# Binding the strands of PspC

A β-strand poses two chemical problems for a binder. Its exposed backbone needs hydrogen-bond partners, and its side chains, greasy in one place and charged in the next, need compatible neighbours. The site considered here, on surface protein PspC from Neobacillus vireti, consists of strands and adjoining loops.

Target sequence: MLENAWVQDKNVWYYLDKSGKMLENGWVQYKNAWYYLGKSGKMLENSWVQYKNKWYYLKNDGTMAVNTTVQGYKVGADGAWIK

Starting 93-residue minibinder: SDIILQIEEKENYIYVRVITDKGEMWLYVKEDGKDSLKAKGSSDIRLTVTKDGYLEVYIKENGRYRLKVRFKLPDPRLARILRRVLRRLARLQ

Predicted starting complex, target first:
Amino acid sequence: MLENAWVQDKNVWYYLDKSGKMLENGWVQYKNAWYYLGKSGKMLENSWVQYKNKWYYLKNDGTMAVNTTVQGYKVGADGAWIK
Amino acid sequence: SDIILQIEEKENYIYVRVITDKGEMWLYVKEDGKDSLKAKGSSDIRLTVTKDGYLEVYIKENGRYRLKVRFKLPDPRLARILRRVLRRLARLQ
Repeated sequence: MLENAWVQDKNVWYYLDKSGKMLENGWVQYKNAWYYLGKSGKMLENSWVQYKNKWYYLKNDGTMAVNTTVQGYKVGADGAWIK
Repeated sequence: SDIILQIEEKENYIYVRVITDKGEMWLYVKEDGKDSLKAKGSSDIRLTVTKDGYLEVYIKENGRYRLKVRFKLPDPRLARILRRVLRRLARLQ
């Protein structure tokens, strides 16, 4: 019936599931990259988020950083910060 | 496949773009008192705005248009403009 959809409104990205519900506080995988939707449904960019006791970084384009160093902090293949 | 819906509202224009695995469409409305309109793209994608302010995306599948996305437009003025423009566009087709 409905489809999964990315909606951009006023330069903020949101994600709607197949029931038309806006995703909040959760991850979505799109075209082999991970994105995080926060408390208000807003896609995170240029920020760290703590999820289930691990830290992840969302880049300028909203994609989760993997296998790289961000601001001196290393993240692994799963995106989690390596202490 | 995920659908992408982009809505941009600036001081002097409104822009809406829909991207699907079957194609894309866009429309551009100049806020010049006349609602000057440009629109282009796949005829398999149709947009409507309901009286209660939902932007709806329909996609033609197997000869029939089916509702795929419903998004509540938070700005009632935007909803009224888009509803008027989209009804006009539909009559031209």

All structures and binding effects here are computed, and none is measured. Initially, the binder's first strand pairs with the backbone of target Asn4, Trp6 and Gln8, while its seventh strand meets target Glu3 and nearby hydrophobic residues. Each variant is compared with the parent sequence, the best design so far. Mutations are always in the binder, and target residues are labelled as such.

## 1. p.Leu5Ile/p.Leu37Phe

This pair is predicted to strengthen binding. In the first strand, Ile5 keeps leucine's backbone hydrogen bonds to target Trp6 and Gln8 and its packing against target Val7. Position 37 stays off the interface, while binder Phe71 trades contact with target Asp9 for target Tyr14. Isoleucine's β-branching may suit the strand, but neither mutation is isolated. Both enter the parent sequence.

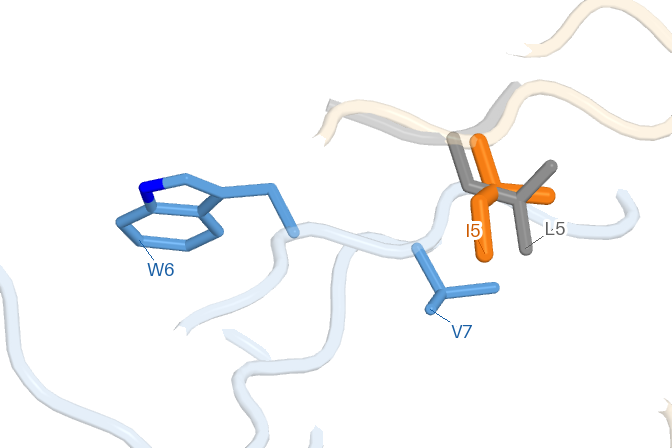
The p.Leu5Ile mutation beside target Trp6 and Val7, with the old side chain gray, the new one orange and target residues blue. Each close-up shows one of several predicted models, with close polar atoms joined by dashes; the text follows the consensus of the predictions, so the two can differ.

## 2. p.Asp35Asn/p.Pro74Lys

Predicted binding is essentially unchanged. Loop residue Pro74 only grazes target Asp9, whereas Lys74 forms a backbone hydrogen bond with it and lies against both it and target Tyr14. Position 35 remains out of contact. Binder Ile7 and Glu9 lose some packing, perhaps offsetting the gain. The parent sequence stays.

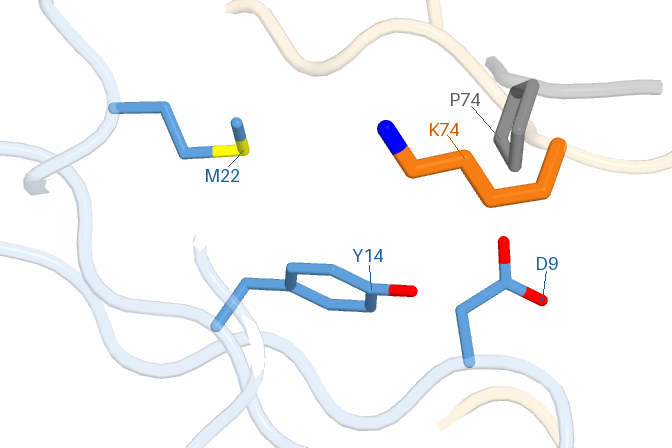
The p.Pro74Lys mutation with target Asp9, Tyr14 and Met22.

## 3. p.Ile3Val/p.Ile4Thr/p.Leu67Arg

Together these are predicted to weaken binding. Val3 preserves the strand pairing but loses isoleucine's contact with target Glu3, and Thr4 still rests on target Trp13. In the seventh strand, Arg67 only brushes target Leu2, against which leucine sits snugly. Reduced nonpolar contact is a plausible cause, and the variant is dropped.

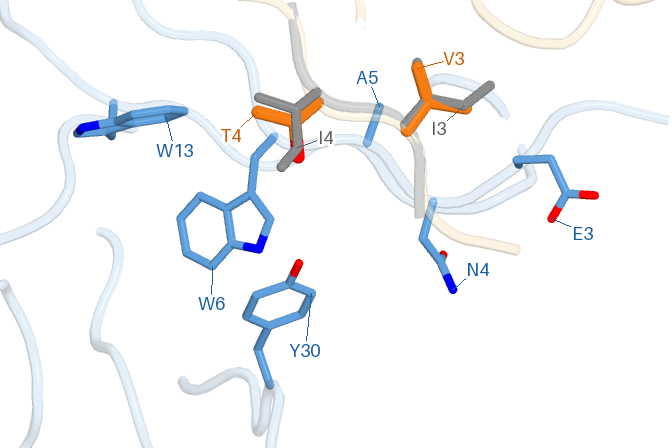
The p.Ile3Val and p.Ile4Thr mutations near target Glu3, Trp6 and Trp13.

## 4. p.Ile3Val/p.Phe71Leu

This combination is predicted to weaken binding greatly, and no reliable bound structure emerges. In the parent sequence, Phe71 of the seventh strand covers target Val7, Tyr14 and Leu16. Leucine may be too small for that patch, although Ile3 is shortened too. Neither mutation is kept.

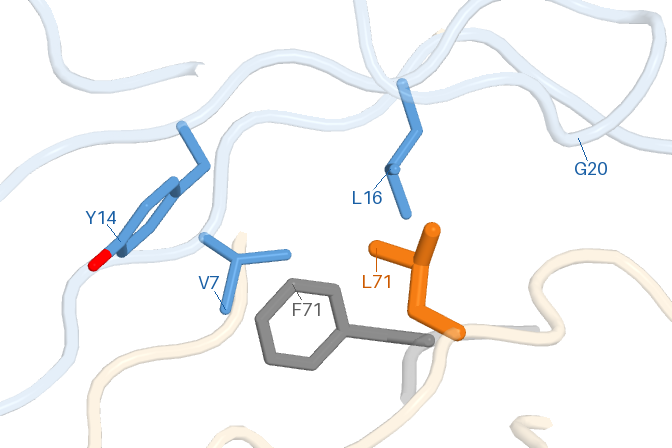
The p.Phe71Leu mutation, overlaid on the parent pose, with target Val7, Tyr14 and Leu16.

## 5. p.Ile4Leu/p.Gln6Leu/p.Phe71Leu

Much weaker binding is predicted, with no trustworthy pose. Binder Ile4 and Gln6 normally touch target Trp13, and Gln6 donates or accepts a side-chain hydrogen bond with target Gln8, which leucine cannot do. The repeated loss of Phe71 also casts suspicion on removing its ring. The variant is discarded.

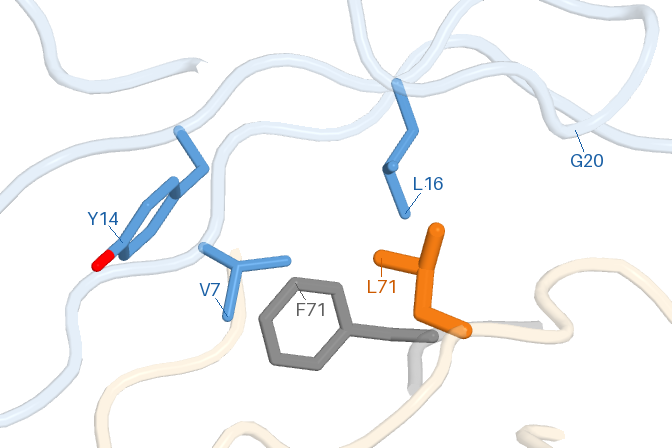
The p.Phe71Leu mutation, superposed on the parent pose, near target Val7, Tyr14 and Leu16.

## 6. p.Leu47Pro/p.Arg66Val/p.Pro74Lys

These mutations are predicted to strengthen binding. Lys74 again engages target Asp9 and Tyr14, and binder Ile7 gains a backbone hydrogen bond to target Lys10, extending the strand pairing. Val66 just reaches target Met1, and Pro47, in the fifth strand, makes no lasting contact. Since Lys74 brings no net gain in variant 2, the benefit seems to depend on its companions. All three join the parent sequence.

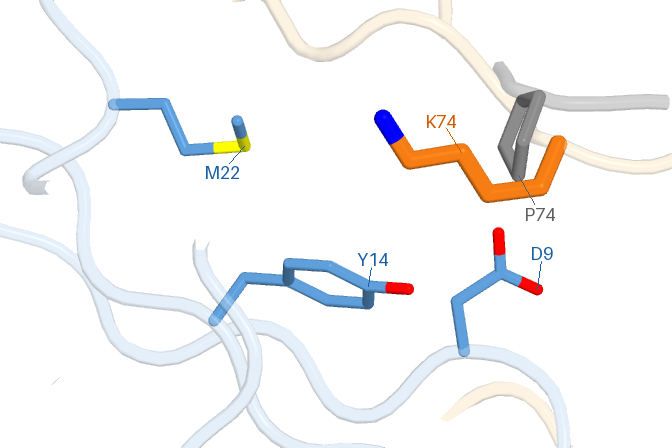
The p.Pro74Lys mutation beside target Asp9, Tyr14 and Met22.

## 7. p.Glu9Lys/p.Tyr65Trp/p.Val66Arg

The prediction shows little change in binding. Reversing the charge at first-strand position 9 removes a salt bridge to target Lys10, which also loses its bonds to binder Ile7 and Asp75. Trp65 and Arg66 stay clear of the target. The interactions with that lysine therefore look dispensable, possibly because water competes for them. The parent sequence is retained.

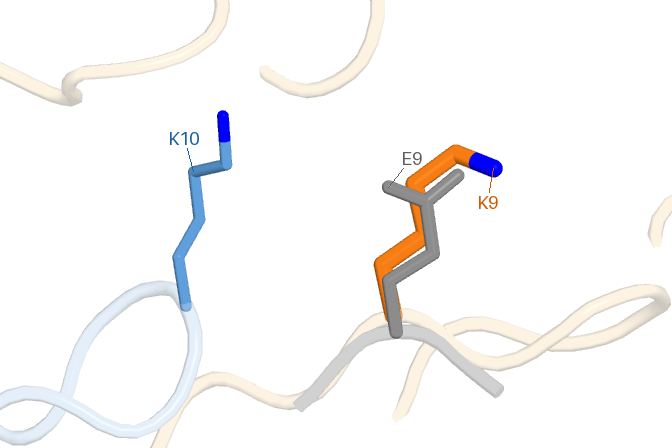
The p.Glu9Lys mutation with target Lys10.

## 8. p.Ile5Trp/p.Lys68Tyr/p.Leu78Asn

Predicted binding weakens sharply, and the binder cannot be placed with confidence. Tryptophan may crowd the paired strands where Ile5 meets target Val7. However, Lys68 normally pairs with target Glu3 and helical Leu78 leans on target Lys10, so the cause is unresolved. None is carried forward.

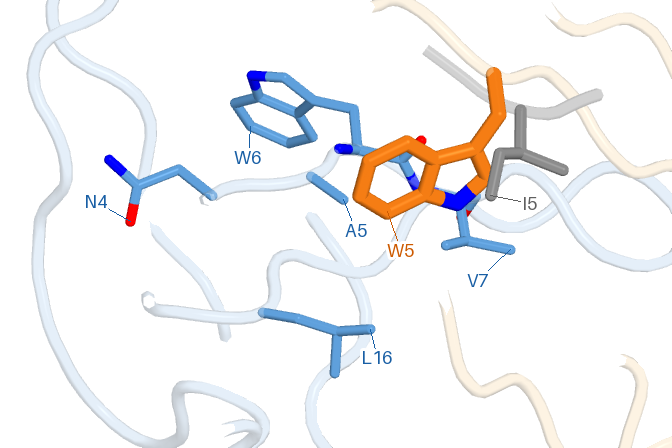
The p.Ile5Trp mutation, overlaid on the parent pose, near target Trp6, Val7 and Leu16.

## 9. p.Ile3Gln/p.Val69Ser

The pair is predicted to weaken binding severely, leaving no dependable pose. In the parent sequence, Ile3 lies against target Glu3, and seventh-strand Val69 against target Ala5. Polar replacements probably sacrifice both nonpolar packing and the strand preference of β-branched residues. The variant is set aside.

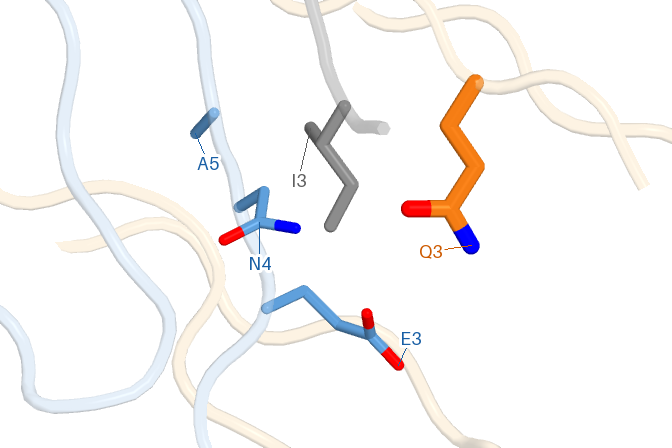
The p.Ile3Gln mutation, placed on the parent pose, with target Glu3, Asn4 and Ala5.

## 10. p.Phe71Val/p.Leu73Phe

A large loss of binding is predicted. Phe71 spans target Val7, Asp9, Tyr14 and Leu16, but valine reaches only the last. Loop residue 73 loses its faint contact with target Asp9, and binder Lys74 lets go of that aspartate too. The ring may thus support neighbouring contacts. The parent sequence stands.

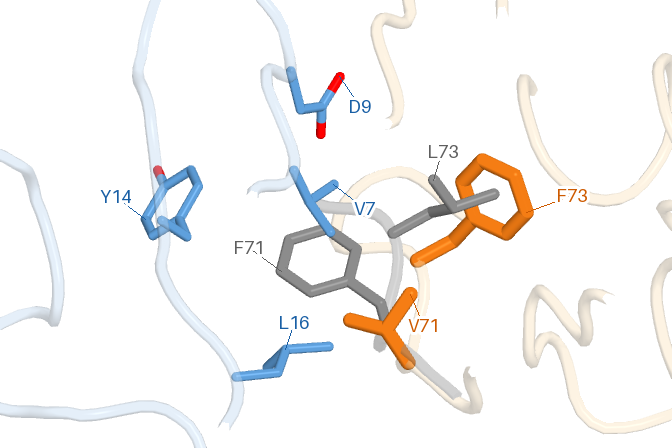
The p.Phe71Val and p.Leu73Phe mutations with target Val7, Asp9, Tyr14 and Leu16.

## 11. p.Ile5Leu/p.Glu9Lys

Binding is predicted to stay about level. Leu5 reproduces isoleucine's contacts, suggesting that either isomer fits. The salt bridge from position 9 to target Lys10 disappears again, as do the contacts of binder Lys74, while binder Asp2 gains a hydrogen bond to target Tyr15. Neither mutation is adopted.

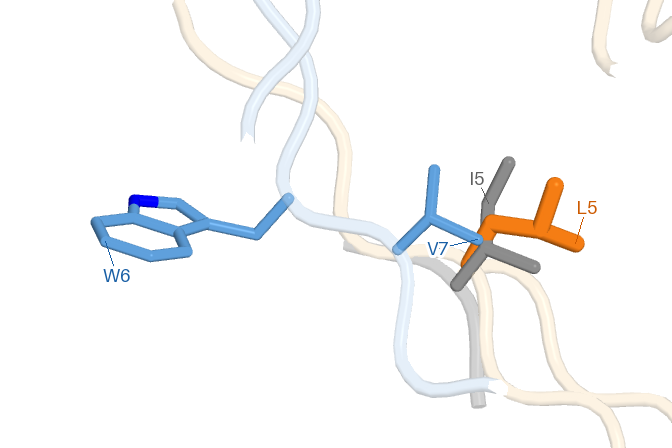
The p.Ile5Leu mutation beside target Trp6 and Val7.

## 12. p.Ser1Asp/p.Ile3Val/p.Glu31Pro

This trio is predicted to weaken binding drastically, with no convincing complex. Asp1 could bring a like charge near target Glu3, which Ser1 skims, and Val3 offers that residue less surface. Pro31 might disturb a binder loop outside the interface. These effects cannot be separated, and the variant is dropped.

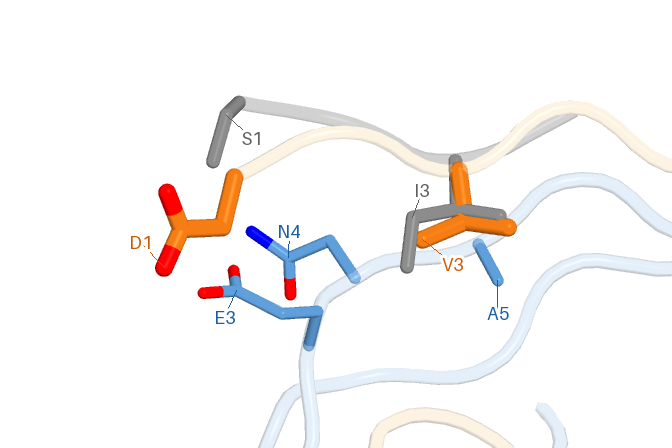
The p.Ser1Asp and p.Ile3Val mutations, overlaid on the parent pose, near target Glu3, Asn4 and Ala5.

## 13. p.Ile7Thr/p.Phe71Val

Far weaker binding is predicted. Thr7 adds hydrogen bonds to target Gln8 and Asp9, although the backbone pairing with target Lys10 is lost. Val71 again touches only target Leu16, and binder Lys74 again releases target Asp9. The new polar bonds apparently cannot make up for these losses. The parent sequence remains.

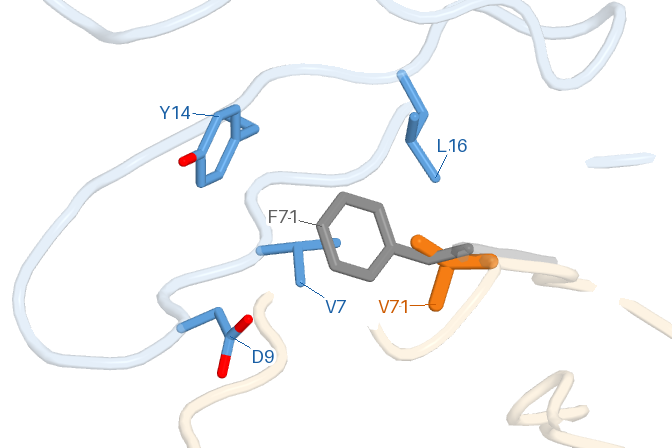
The p.Phe71Val mutation with target Val7, Asp9, Tyr14 and Leu16.

## 14. p.Ile3Ser/p.Leu78Met

These mutations are predicted to weaken binding greatly, and the pose becomes uncertain. Methionine is a fairly conservative replacement for the leucine beside target Lys10. Serine, which strips away most of the Ile3 side chain next to target Glu3, is the likelier cause. Both are discarded.

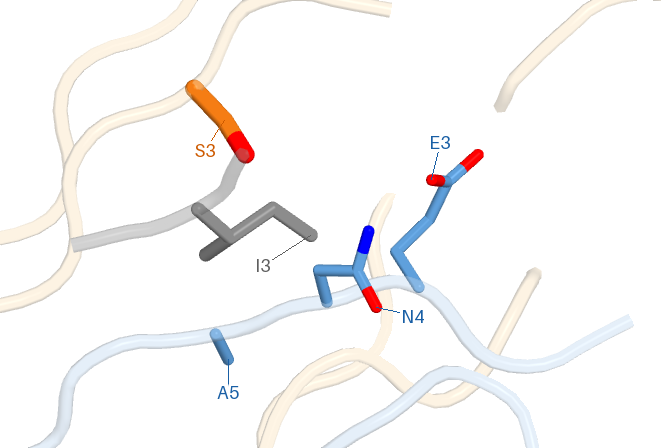
The p.Ile3Ser mutation, superposed on the parent pose, with target Glu3, Asn4 and Ala5.

## 15. p.Glu8Lys/p.Phe71Tyr

Stronger binding is predicted for this pair. Tyr71 keeps a ring against target Val7, Asp9 and Leu16, giving up target Tyr14 but adding a hydrogen bond to the aspartate, presumably through its hydroxyl. First-strand Lys8, like the glutamate it replaces, scarcely meets target Gln8. Tyrosine is the more evident explanation, though it is not tested alone. Both enter the parent sequence.

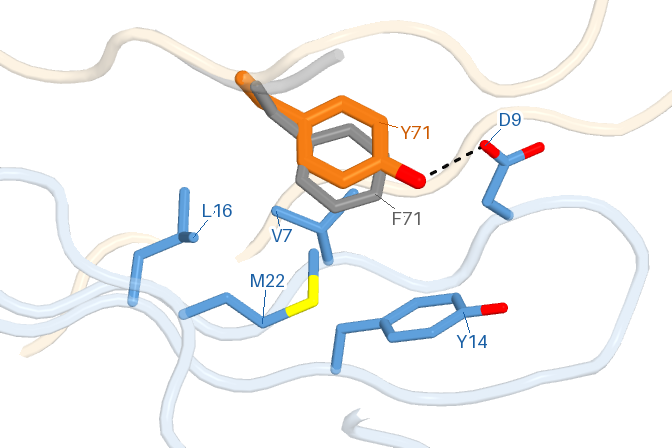
The p.Phe71Tyr mutation with target Val7, Asp9, Tyr14, Leu16 and Met22.

## 16. p.Ile5Phe/p.Lys74Leu

Predicted binding falls steeply, and no credible pose is found. Like tryptophan, phenylalanine may be too bulky where Ile5 meets target Val7. Leu74 also removes the positive charge beside target Asp9, although variant 11 tolerates losing the lysine's contacts. The variant is not kept.

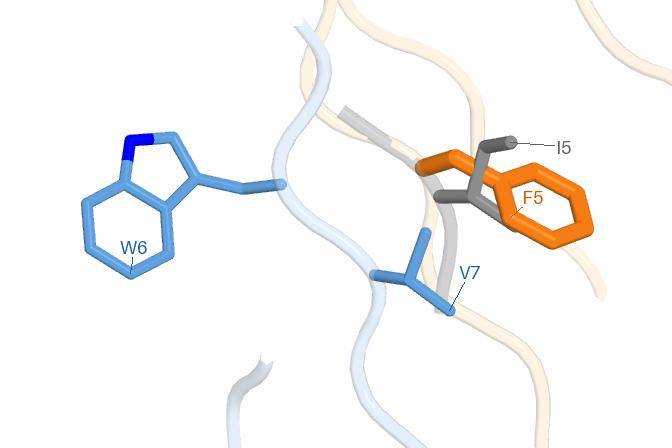
The p.Ile5Phe mutation, overlaid on the parent pose, beside target Trp6 and Val7.

## What the target asks of a binder

The best design is variant 15, carrying p.Leu5Ile/p.Glu8Lys/p.Leu37Phe/p.Leu47Pro/p.Arg66Val/p.Phe71Tyr/p.Pro74Lys. It has a confidently modelled interface and is predicted to bind far better than the starting design.

Final sequence: SDIIIQIKEKENYIYVRVITDKGEMWLYVKEDGKDSFKAKGSSDIRPTVTKDGYLEVYIKENGRYVLKVRYKLKDPRLARILRRVLRRLARLQ

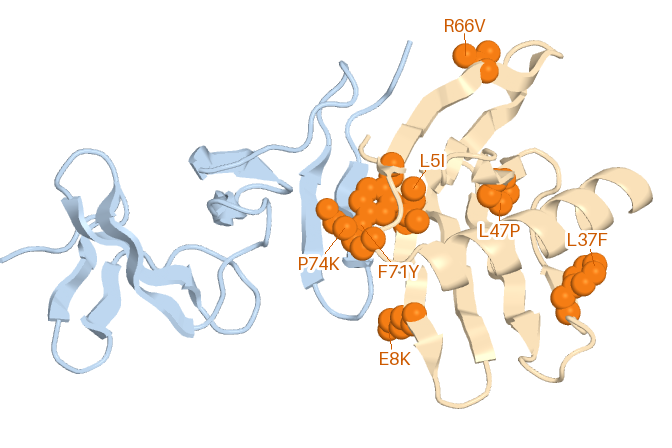
The final complex, with the target pale blue, the binder pale orange and side chains that differ from the start as orange spheres.

The predictions favor a binder strand whose residues 3, 5 and 7 pair with the target backbone, with isoleucine at 3 and isoleucine or leucine at 5. Binder Ile4 covers target Trp13, and Gln6 hydrogen-bonds to target Gln8. In the seventh strand, they favor nonpolar residues at 67 and 69, facing target Leu2 and Ala5, and an aromatic ring at 71 over target Val7 and Leu16, with tyrosine also bonding to target Asp9. Binder Lys74 suits that acidic neighbour, while salt bridges to target Lys10 appear optional.

The changes to avoid, each inferred from combined mutations, are smaller or polar residues at binder position 3, aromatic bulk at 5, polar residues at 67 and 69, and loss of the ring at 71.